# Reading an antibody interface on KhpA

An arginine sits on a helix of KhpA, an RNA-binding protein from an unclassified Armatimonadota bacterium. Near it lie a hydrophobic patch, a short stretch of strand, and a loop carrying a lysine beside an aspartate. Our binder is an antibody Fv facing this site.

Target, possibly one domain of the protein: MSLNPLVETLFRLAAQDEDAVSVSDKNDRGTMVYTVNVAPGDVGRVIGKDGRVVQCIRNVVSAVGAKGGSRTVVKVAARD

Starting Fv: VH: QVQLQQSGPELVRPGASVKMSCKASGYTFTYYFIHWVKQRPGQALEWIGMIYPEVGYTTLNQKFRGKATLNVDKSSNTAYMQLSSLTSEDSAVYYCARLQSYPSYWGQGTTLTVSS VL: DIQMTQSPASLSASVGETVTITCRASENIGDDLTWYQQKQGKSPQLLVYNADNLAEGVPSRFSGSGSGTQFSLKINSLQPEDFGGYFCQHSGLDSSTFGGGTKLEVK

Predicted complex (target, then binder):
């Protein structure tokens, strides 16, 4: 099962403009890759100080993915 | 092991531009900010700015807006800083660093000399 | 932007003495304060993170303390290798600031 709803929820919670959050996913040779777009004004917010926010999100998604037997990658896409 | 390897010393004329590099190894390059720091001989460290390589998210010390430009090449795990309109005030050692508190990693520094 | 005021700018001491260096932040930064040592001609080396956590491999004669706006680095029983530069740092969400530094010199 895709973790898209989990990834979307975590980034919506971190972002100020929740409606601008979008997540796409794909299977790349056995690794589930989630690509996240956020409003430009939220990029710094979802990264967080010293990258702490995005790293915490990655850790949660990785733990859930590993429980389900898959490797995961979470990417924040560059927009604008 | 985590390593930040900086490009060699530069000797340039006033008014020119210079681009120096910082090649990262031993960790996931896109997951951590790369900071740039200036230090003139015998003086304090001065923060220039930082870049988050995954998306190119960049912040600069206001003093260096228009002076410094930060970029990365994700495919080569390399961060770059360009300094423009060089003057003698730009003569310094420039460090790149990964300044997560635990641990921190610093490059060896790039010496820039701006001389007529 | 947050200002970091480090003092003293220079300090003379003898081997065996205990010294204290301070940093003051212009606003409350919690425990988000880092201390570095820098030997002449070398890159900085981490000493203390989060105000009072000693980095791995740092001798126990070093200690950090403080929170909010006032922070200290204490070096008990100075050794010859402790002379050099010291500075503090704070990083915010979109900026970073270094203290002005302290030169610790042998008397």
């Amino acid at each position: 099962m895709s973790l898209n709803p989990l990834v979307e929820t975590l980034f919506r919670l971190a972002a100020q403009d929740e409606d601008a959050v979008s997540v796409s996913d794909k299977n790349d040779r056995g690794t589930m890759v989630y690509t996240v777009n956020v409003a430009p004004g939220d990029v710094g917010r979802v990264i967080g100080k010293d990258g702490r926010v995005v790293q915490c999100i990655r850790n949660v998604v990785s733990a859930v993915g590993a429980k389900g037997g898959s490797r995961t990658v979470v990417k924040v896409a560059a927009r604008d | 092991q985590v390593q930040l390897q900086q490009s060699g010393p530069e000797l340039v004329r006033p008014g020119a531009s210079v681009k120096m590099s910082c090649k990262a190894s031993g960790y996931t390059f896109t997951y951590y900010f790369i900071h740039w720091v200036k230090q003139r001989p015998g003086q304090a460290l001065e923060w220039i700015g930082m870049i988050y390589p995954e998306v190119g998210y960049t912040t600069l010390n206001q003093k260096f807006r228009g002076k410094a430009t930060l970029n990365v090449d994700k495919s080569s795990n390399t961060a770059y800083m360009q300094l423009s309109s060089l003057t003698s005030e730009d003569s310094a050692v420039y460090y790149c660093a990964r300044l997560q508190s635990y641990p921190s990693y610093w490059g060896q520094g790039t010496t820039l000399t701006v001389s007529s | 932007d947050i200002q970091m005021t480090q003092s003293p700018a220079s300090l003379s001491a003898s081997v065996g003495e205990t010294v204290t260096i301070t940093c003051r932040a212009s606003e409350n930064i919690g425990d988000d304060l880092t201390w570095y040592q820098q030997k002449q001609g070398k890159s900085p080396q981490l000493l203390v993170y989060n105000a009072d956590n000693l980095a791995e491999g740092v001798p126990s004669r070093f200690s950090g303390s403080g929170s909010g706006t006032q922070f200290s680095l204490k070096i008990n029983s100075l050794q010859p290798e402790d002379f050099g530069g010291y500075f503090c740092q704070h990083s915010g969400l979109d900026s970073s600031t270094f203290g002005g530094g302290t030169k610790l010199e042998v008397k």

Every structure and outcome here is computed, and none has been confirmed by experiment. H: and L: mark the binder's heavy and light chains, while unprefixed residues belong to the target. Numbering runs sequentially along each chain. Each round mutates the working design, meaning the best so far, and is compared with it.

## Round 1: H:Y31L and H:Y52F

H:Y31, in CDR-H1, rests against R58, the helix arginine. H:Y52, in CDR-H2, lies on I47 and hydrogen bonds to R58. Is this pair of mutations a predicted upgrade?

Result: No, a large downgrade.

No reliable binding pose emerges. Both mutations remove a hydroxyl near R58, which may matter, but their effects cannot be separated.

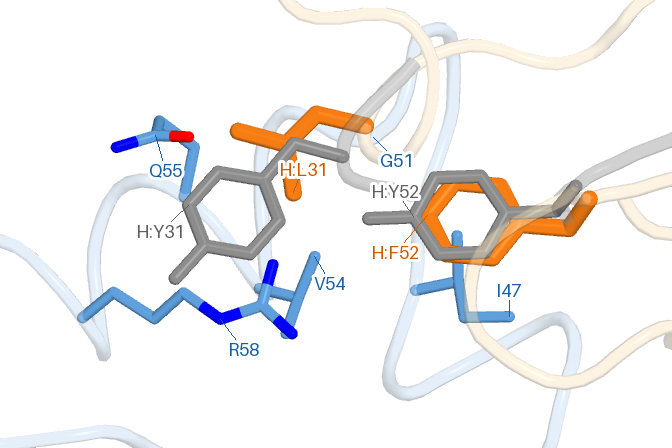
H:Y52F and H:Y31L near I47, Q55 and R58, with old side chains gray, new ones orange and target residues blue. Dashes in these pictures mark polar contacts in a single prediction; some don't hold up in repeat predictions, and the text doesn't count them.

## Round 2: H:Y31E, H:F33Y and H:S104A

H:Y31 leans on R58, and H:F33 on I47 and D50. H:S104, in CDR-H3, has no lasting target contact. Is predicted binding worse or better?

Result: Better, and all three mutations are carried forward.

H:E31 only grazes Q55 and R58, H:Y33 keeps the I47 contact, and H:A104 stays clear. L:L93 now reaches G44. An acid near R58 is plausibly favorable, though no single mutation can claim the gain.

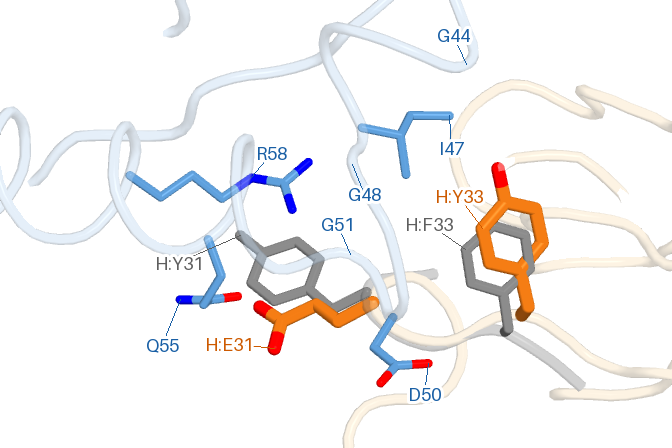
H:F33Y and H:Y31E with I47, D50, Q55 and R58.

## Round 3: L:D32Q

L:D32, in CDR-L1, forms a salt bridge with the loop lysine, K49. Is glutamine likely to harm binding?

Result: Yes, it is predicted to be very harmful.

The complex has no dependable pose. Glutamine can hydrogen bond but lacks a negative charge, suggesting that the charge pair anchors the light chain.

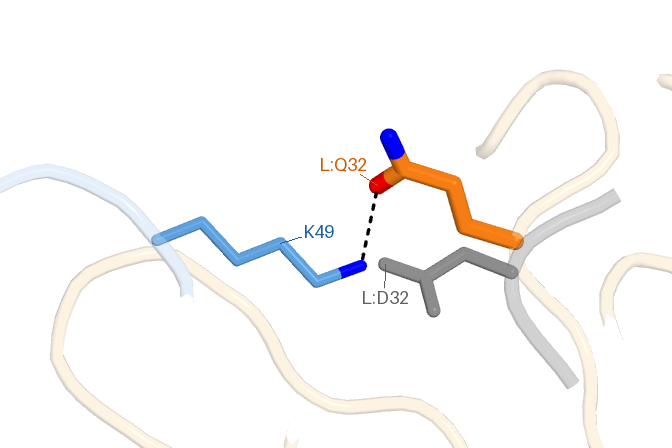
L:D32Q beside K49.

## Round 4: H:E54Y and L:L93D

H:E54, in CDR-H2, makes a salt bridge to R58 and a hydrogen bond to the V76 backbone. L:L93, in CDR-L3, covers G44 and G48. How does this variant fare in the prediction?

Result: It fares far worse.

Its placement on the target is uncertain. Losing the acid at R58 could be responsible, as could pressing a charge against the glycines.

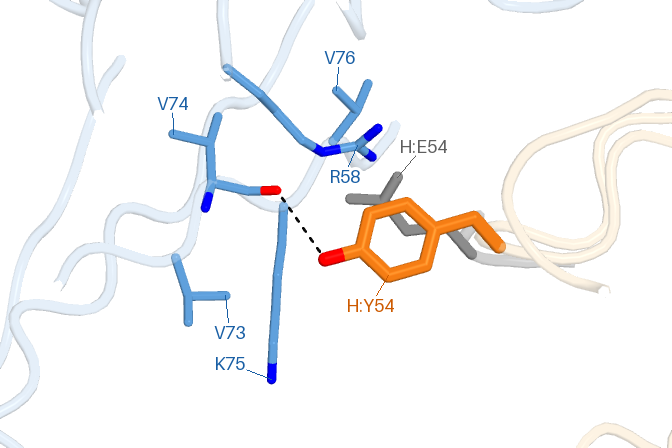
H:E54Y with R58, K75 and V76.

## Round 5: H:Y52L

H:Y52 sits against I47 in the working design. Does predicted binding go down with leucine?

Result: Yes, sharply.

No convincing pose is found. Leucine is hydrophobic enough for I47, so the ring's flat shape or its hydroxyl probably matters too.

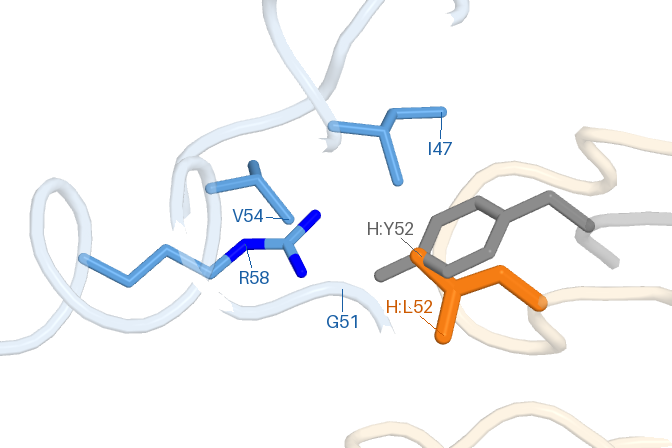
H:Y52L among I47, G51, V54 and R58.

## Round 6: H:Y57L

H:Y57, in CDR-H2, spreads over V43, G44 and I47 on a target helix. Is leucine a predicted upgrade?

Result: No, it is a steep downgrade.

The variant cannot be placed with confidence. Glycine leaves the helix backbone exposed, and a flat ring probably covers that surface better than a branched side chain.

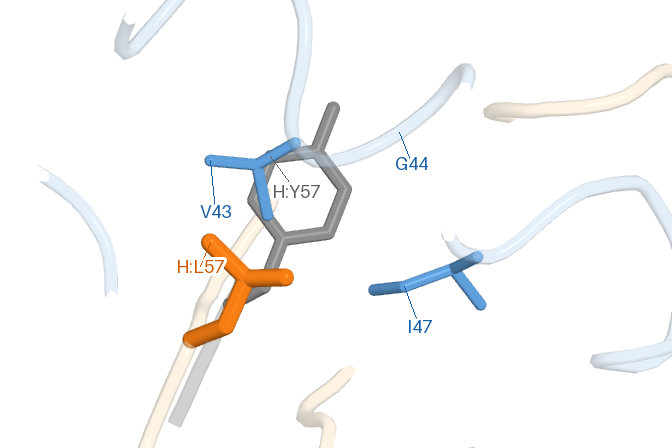
H:Y57L, laid onto the earlier design's pose, with V43, G44 and I47.

## Round 7: H:Y33W and H:S101A

H:Y33 touches I47, while H:S101, in CDR-H3, hydrogen bonds to D50 through its backbone. Is modelled binding worse or better?

Result: Much worse.

No pose can be trusted. Alanine retains the backbone groups, so crowding by tryptophan is a reasonable suspect, but the lost serine hydroxyl could also contribute.

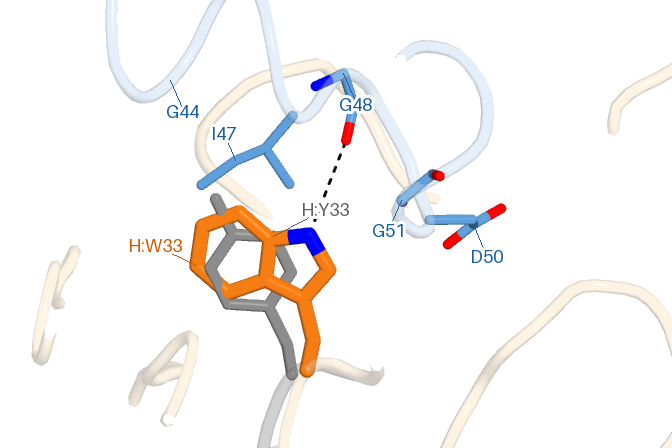
H:Y33W near I47, G48 and D50.

## Round 8: H:E54R, H:V55P and H:S101D

H:E54 holds R58 and the V76 backbone, H:V55 nestles against V76, and H:S101 bonds to D50. Are these mutations likely to be harmful?

Result: Yes, the predicted harm is large.

The binding pose is unresolved. Arginine would face R58, aspartate would face D50, and proline constrains CDR-H2. Charge repulsion or a distorted loop could explain the loss.

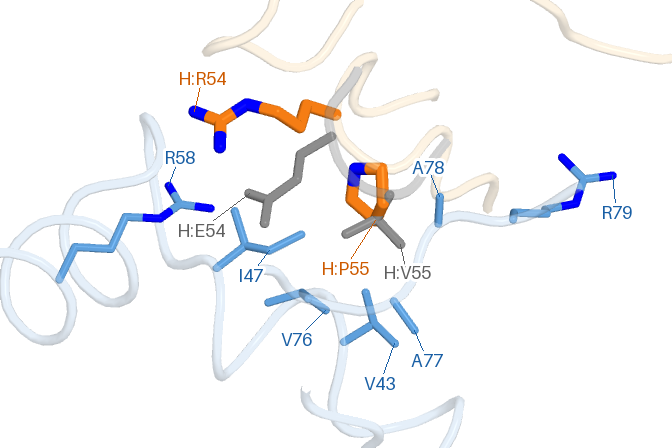
H:E54R and H:V55P with R58, V76 and A78.

## Round 9: H:P103S

H:P103 lies in CDR-H3 and makes no steady contact with the target. How is the serine variant predicted to fare?

Result: It fares better and becomes the working design.

H:S103 also stays off the target, but H:Y33 now touches D50 and H:S101 gains a hydrogen bond to it. Removing proline may let CDR-H3 settle more comfortably against the target loop.

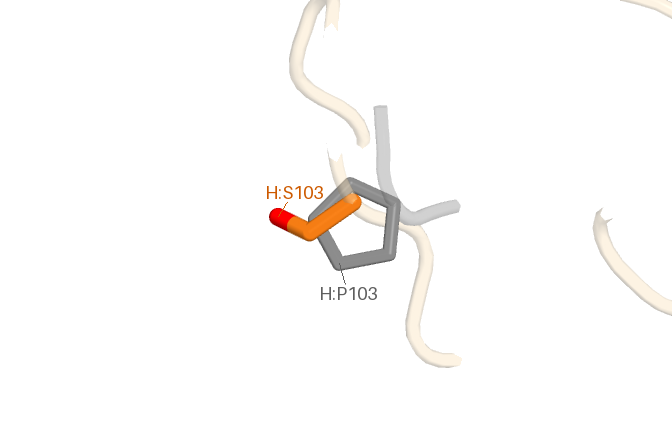
H:P103S, with no target residue close enough to draw.

## Round 10: H:Y52H and H:E54N

H:Y52 currently contacts I47 and hydrogen bonds to R58. H:E54 pairs with R58, touches K75 and bonds to the V76 backbone. Does predicted binding drop?

Result: Yes, it drops.

H:H52 keeps only the I47 contact. H:N54 hydrogen bonds to R58 but loses the strand, and H:S101 gives up a hydrogen bond to D50. These polar replacements seem to be only partial substitutes, though each one's share is unknown.

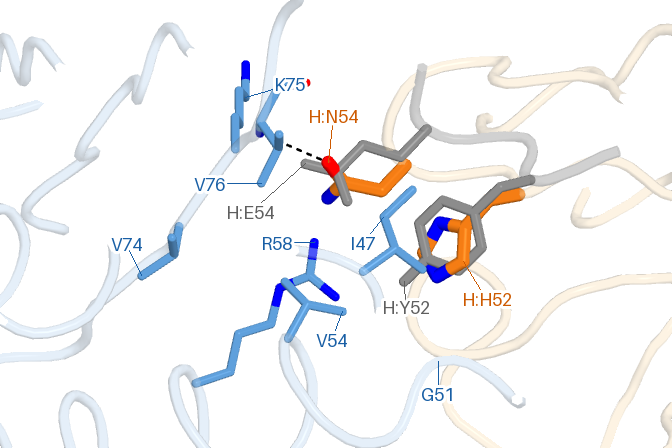
H:E54N and H:Y52H with I47, R58, K75 and V76.

## Round 11: H:Y57E

H:Y57 still covers V43, G44 and I47. Is glutamate an upgrade for predicted binding?

Result: No, a major downgrade.

No credible pose appears. This largely nonpolar patch offers an acid little. Together with the leucine result, that suggests a need for a broad aromatic face.

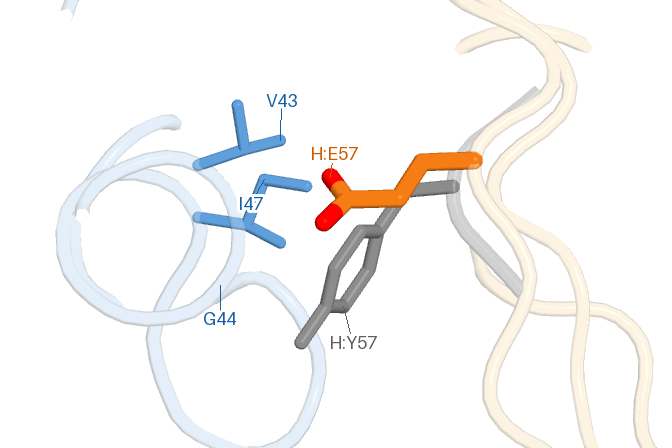
H:Y57E, laid onto the earlier design's pose, beside V43, G44 and I47.

## Round 12: H:E31S, H:E54K and H:Y57P

The backbone of H:E31 hydrogen bonds to Q55. H:E54 engages R58, K75 and V76, and H:Y57 lies over V43, G44 and I47. Is expected binding worse or better?

Result: Far worse.

The Fv finds no well-defined position. Lysine brings positive charge toward R58 and K75, while proline removes the aromatic cover. Either might suffice, so little can be said about H:E31S.

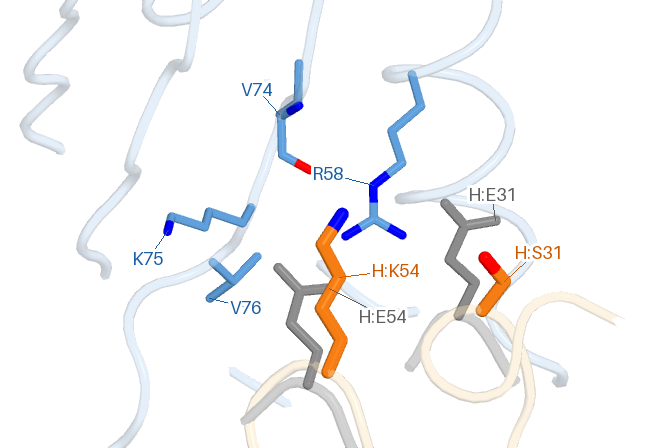
H:E54K and H:E31S, laid onto the earlier design's pose, with R58, K75 and V76.

## Round 13: H:Y32H and H:Q100E

H:Y32, in CDR-H1, brushes Q55, and H:Q100, in CDR-H3, rests on D50. Are these mutations likely to harm binding?

Result: No, they are predicted to help, and both are kept.

H:H32 has no persistent contact, H:E100 stays against D50, and H:Y52 gains a contact with G51. The contacts do not clearly explain the improvement, especially with two acids now adjacent.

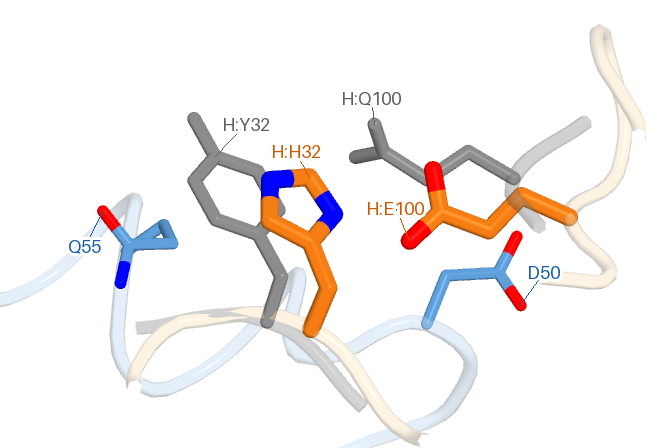
H:Q100E and H:Y32H with D50 and Q55.

## Round 14: H:Y52E and H:V55I

H:Y52 spans I47 and G51, while H:V55 meets V76. How does this variant fare in the modelled comparison?

Result: It fares much worse.

H:E52 keeps I47 but loses G51, and H:I55 reaches I47, V76 and A78. Meanwhile H:E54 loses both its R58 salt bridge and its V76 backbone bond. The extra hydrophobic contact apparently cannot make up for these losses.

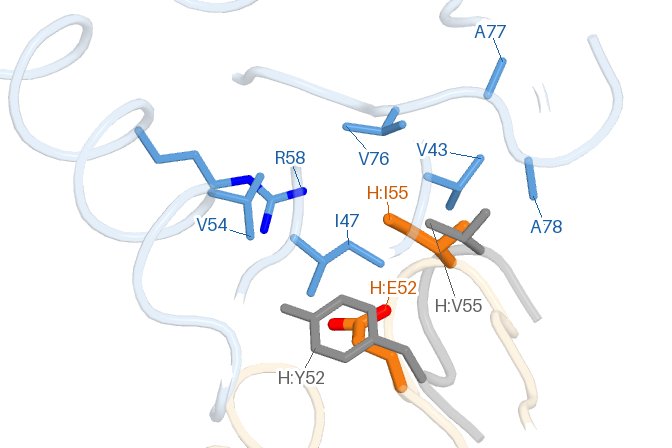
H:V55I and H:Y52E among I47, R58, V76 and A78.

## Round 15: H:V55Y and L:G92Y

H:V55 abuts V76, and L:G92, in CDR-L3, only skims K49. Does predicted binding go down?

Result: Yes, by a wide margin.

H:Y55 touches I47, K75 and V76 and hydrogen bonds to R58, while L:Y92 makes no regular contact. The pose shifts, and H:E54 loses its bond to the V76 backbone. Added bulk at either position may displace the Fv.

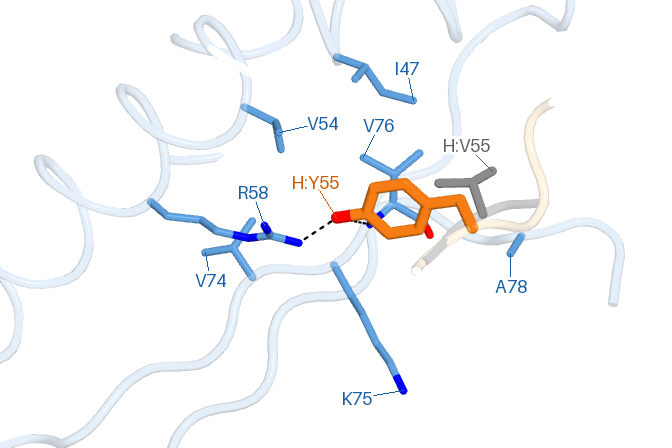
H:V55Y with I47, R58, K75 and V76.

## Round 16: H:Y52L

The mutation from round 5 now meets a working design in which H:Y52 contacts both I47 and G51. Is it a predicted upgrade here?

Result: No, again a large downgrade.

This time a pose is available. H:L52 retains I47 but misses G51, and H:Y33 loses I47. The tyrosine may both cover the patch and help position the neighboring ring.

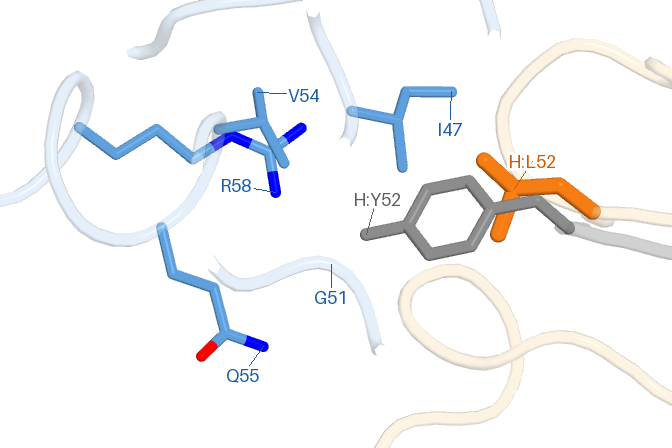
H:Y52L with I47, G51 and R58.

## Round 17: H:L99R and L:S91Y

H:L99, in CDR-H3, lightly touches D50. L:S91, in CDR-L3, hydrogen bonds to K49 through its backbone. Is predicted binding worse or better?

Result: Substantially worse.

H:R99 still only grazes D50, forming no salt bridge. L:Y91 keeps the backbone bond, leans on K49 and hydrogen bonds to D50. These contacts do not explain the loss, although larger side chains might strain the packing between the antibody's loops.

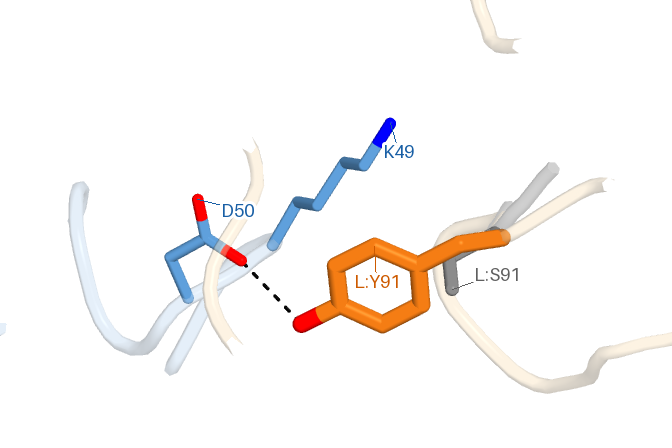
L:S91Y beside K49 and D50.

## What this target wants

The best design is the one from round 13: VH: QVQLQQSGPELVRPGASVKMSCKASGYTFTEHYIHWVKQRPGQALEWIGMIYPEVGYTTLNQKFRGKATLNVDKSSNTAYMQLSSLTSEDSAVYYCARLESYSAYWGQGTTLTVSS VL: DIQMTQSPASLSASVGETVTITCRASENIGDDLTWYQQKQGKSPQLLVYNADNLAEGVPSRFSGSGSGTQFSLKINSLQPEDFGGYFCQHSGLDSSTFGGGTKLEVK

It carries H:Y31E, H:Y32H, H:F33Y, H:Q100E, H:P103S and H:S104A. It is predicted to bind far better than the starting Fv, with moderate confidence in the modelled interface.

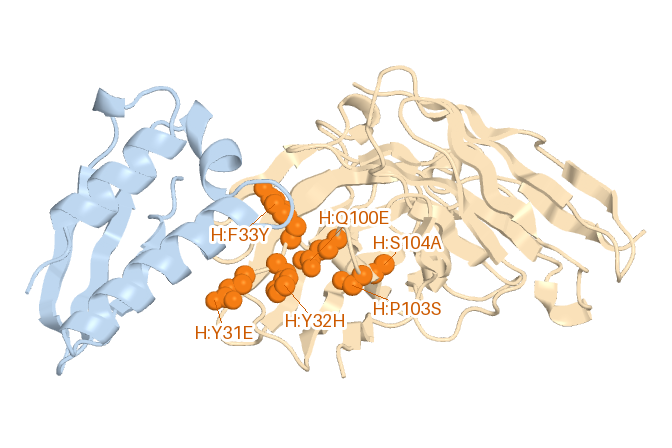
The final complex, with the target pale blue, the binder pale orange and side chains that differ from the start as orange spheres.

The predictions favor aromatic rings around I47: H:Y57 over V43 and G44, H:Y52 reaching G51, and H:Y33 alongside. They also favor an acid at each basic anchor, with L:D32 pairing with K49 and H:E54 with R58 and the V76 backbone. The evidence for H:E54 is less direct, since it never changed alone.

Elsewhere, the favored design has compact H:V55 against V76, H:E31 against Q55, and hydrophobic L:L93 over G48 and K49. Small L:S91 and H:S101 hydrogen bond to K49 and D50, respectively. Behind them, serine is preferred to proline at H:103.

The predictions argue against replacing H:Y52 or H:Y57 and against removing either anchoring acid. Variants that added bulk at H:55 or L:91, or tryptophan at H:33, also fared poorly, always alongside other mutations. Even new contacts brought no predicted gain in those variants that disturbed the hold of H:E54 on the target.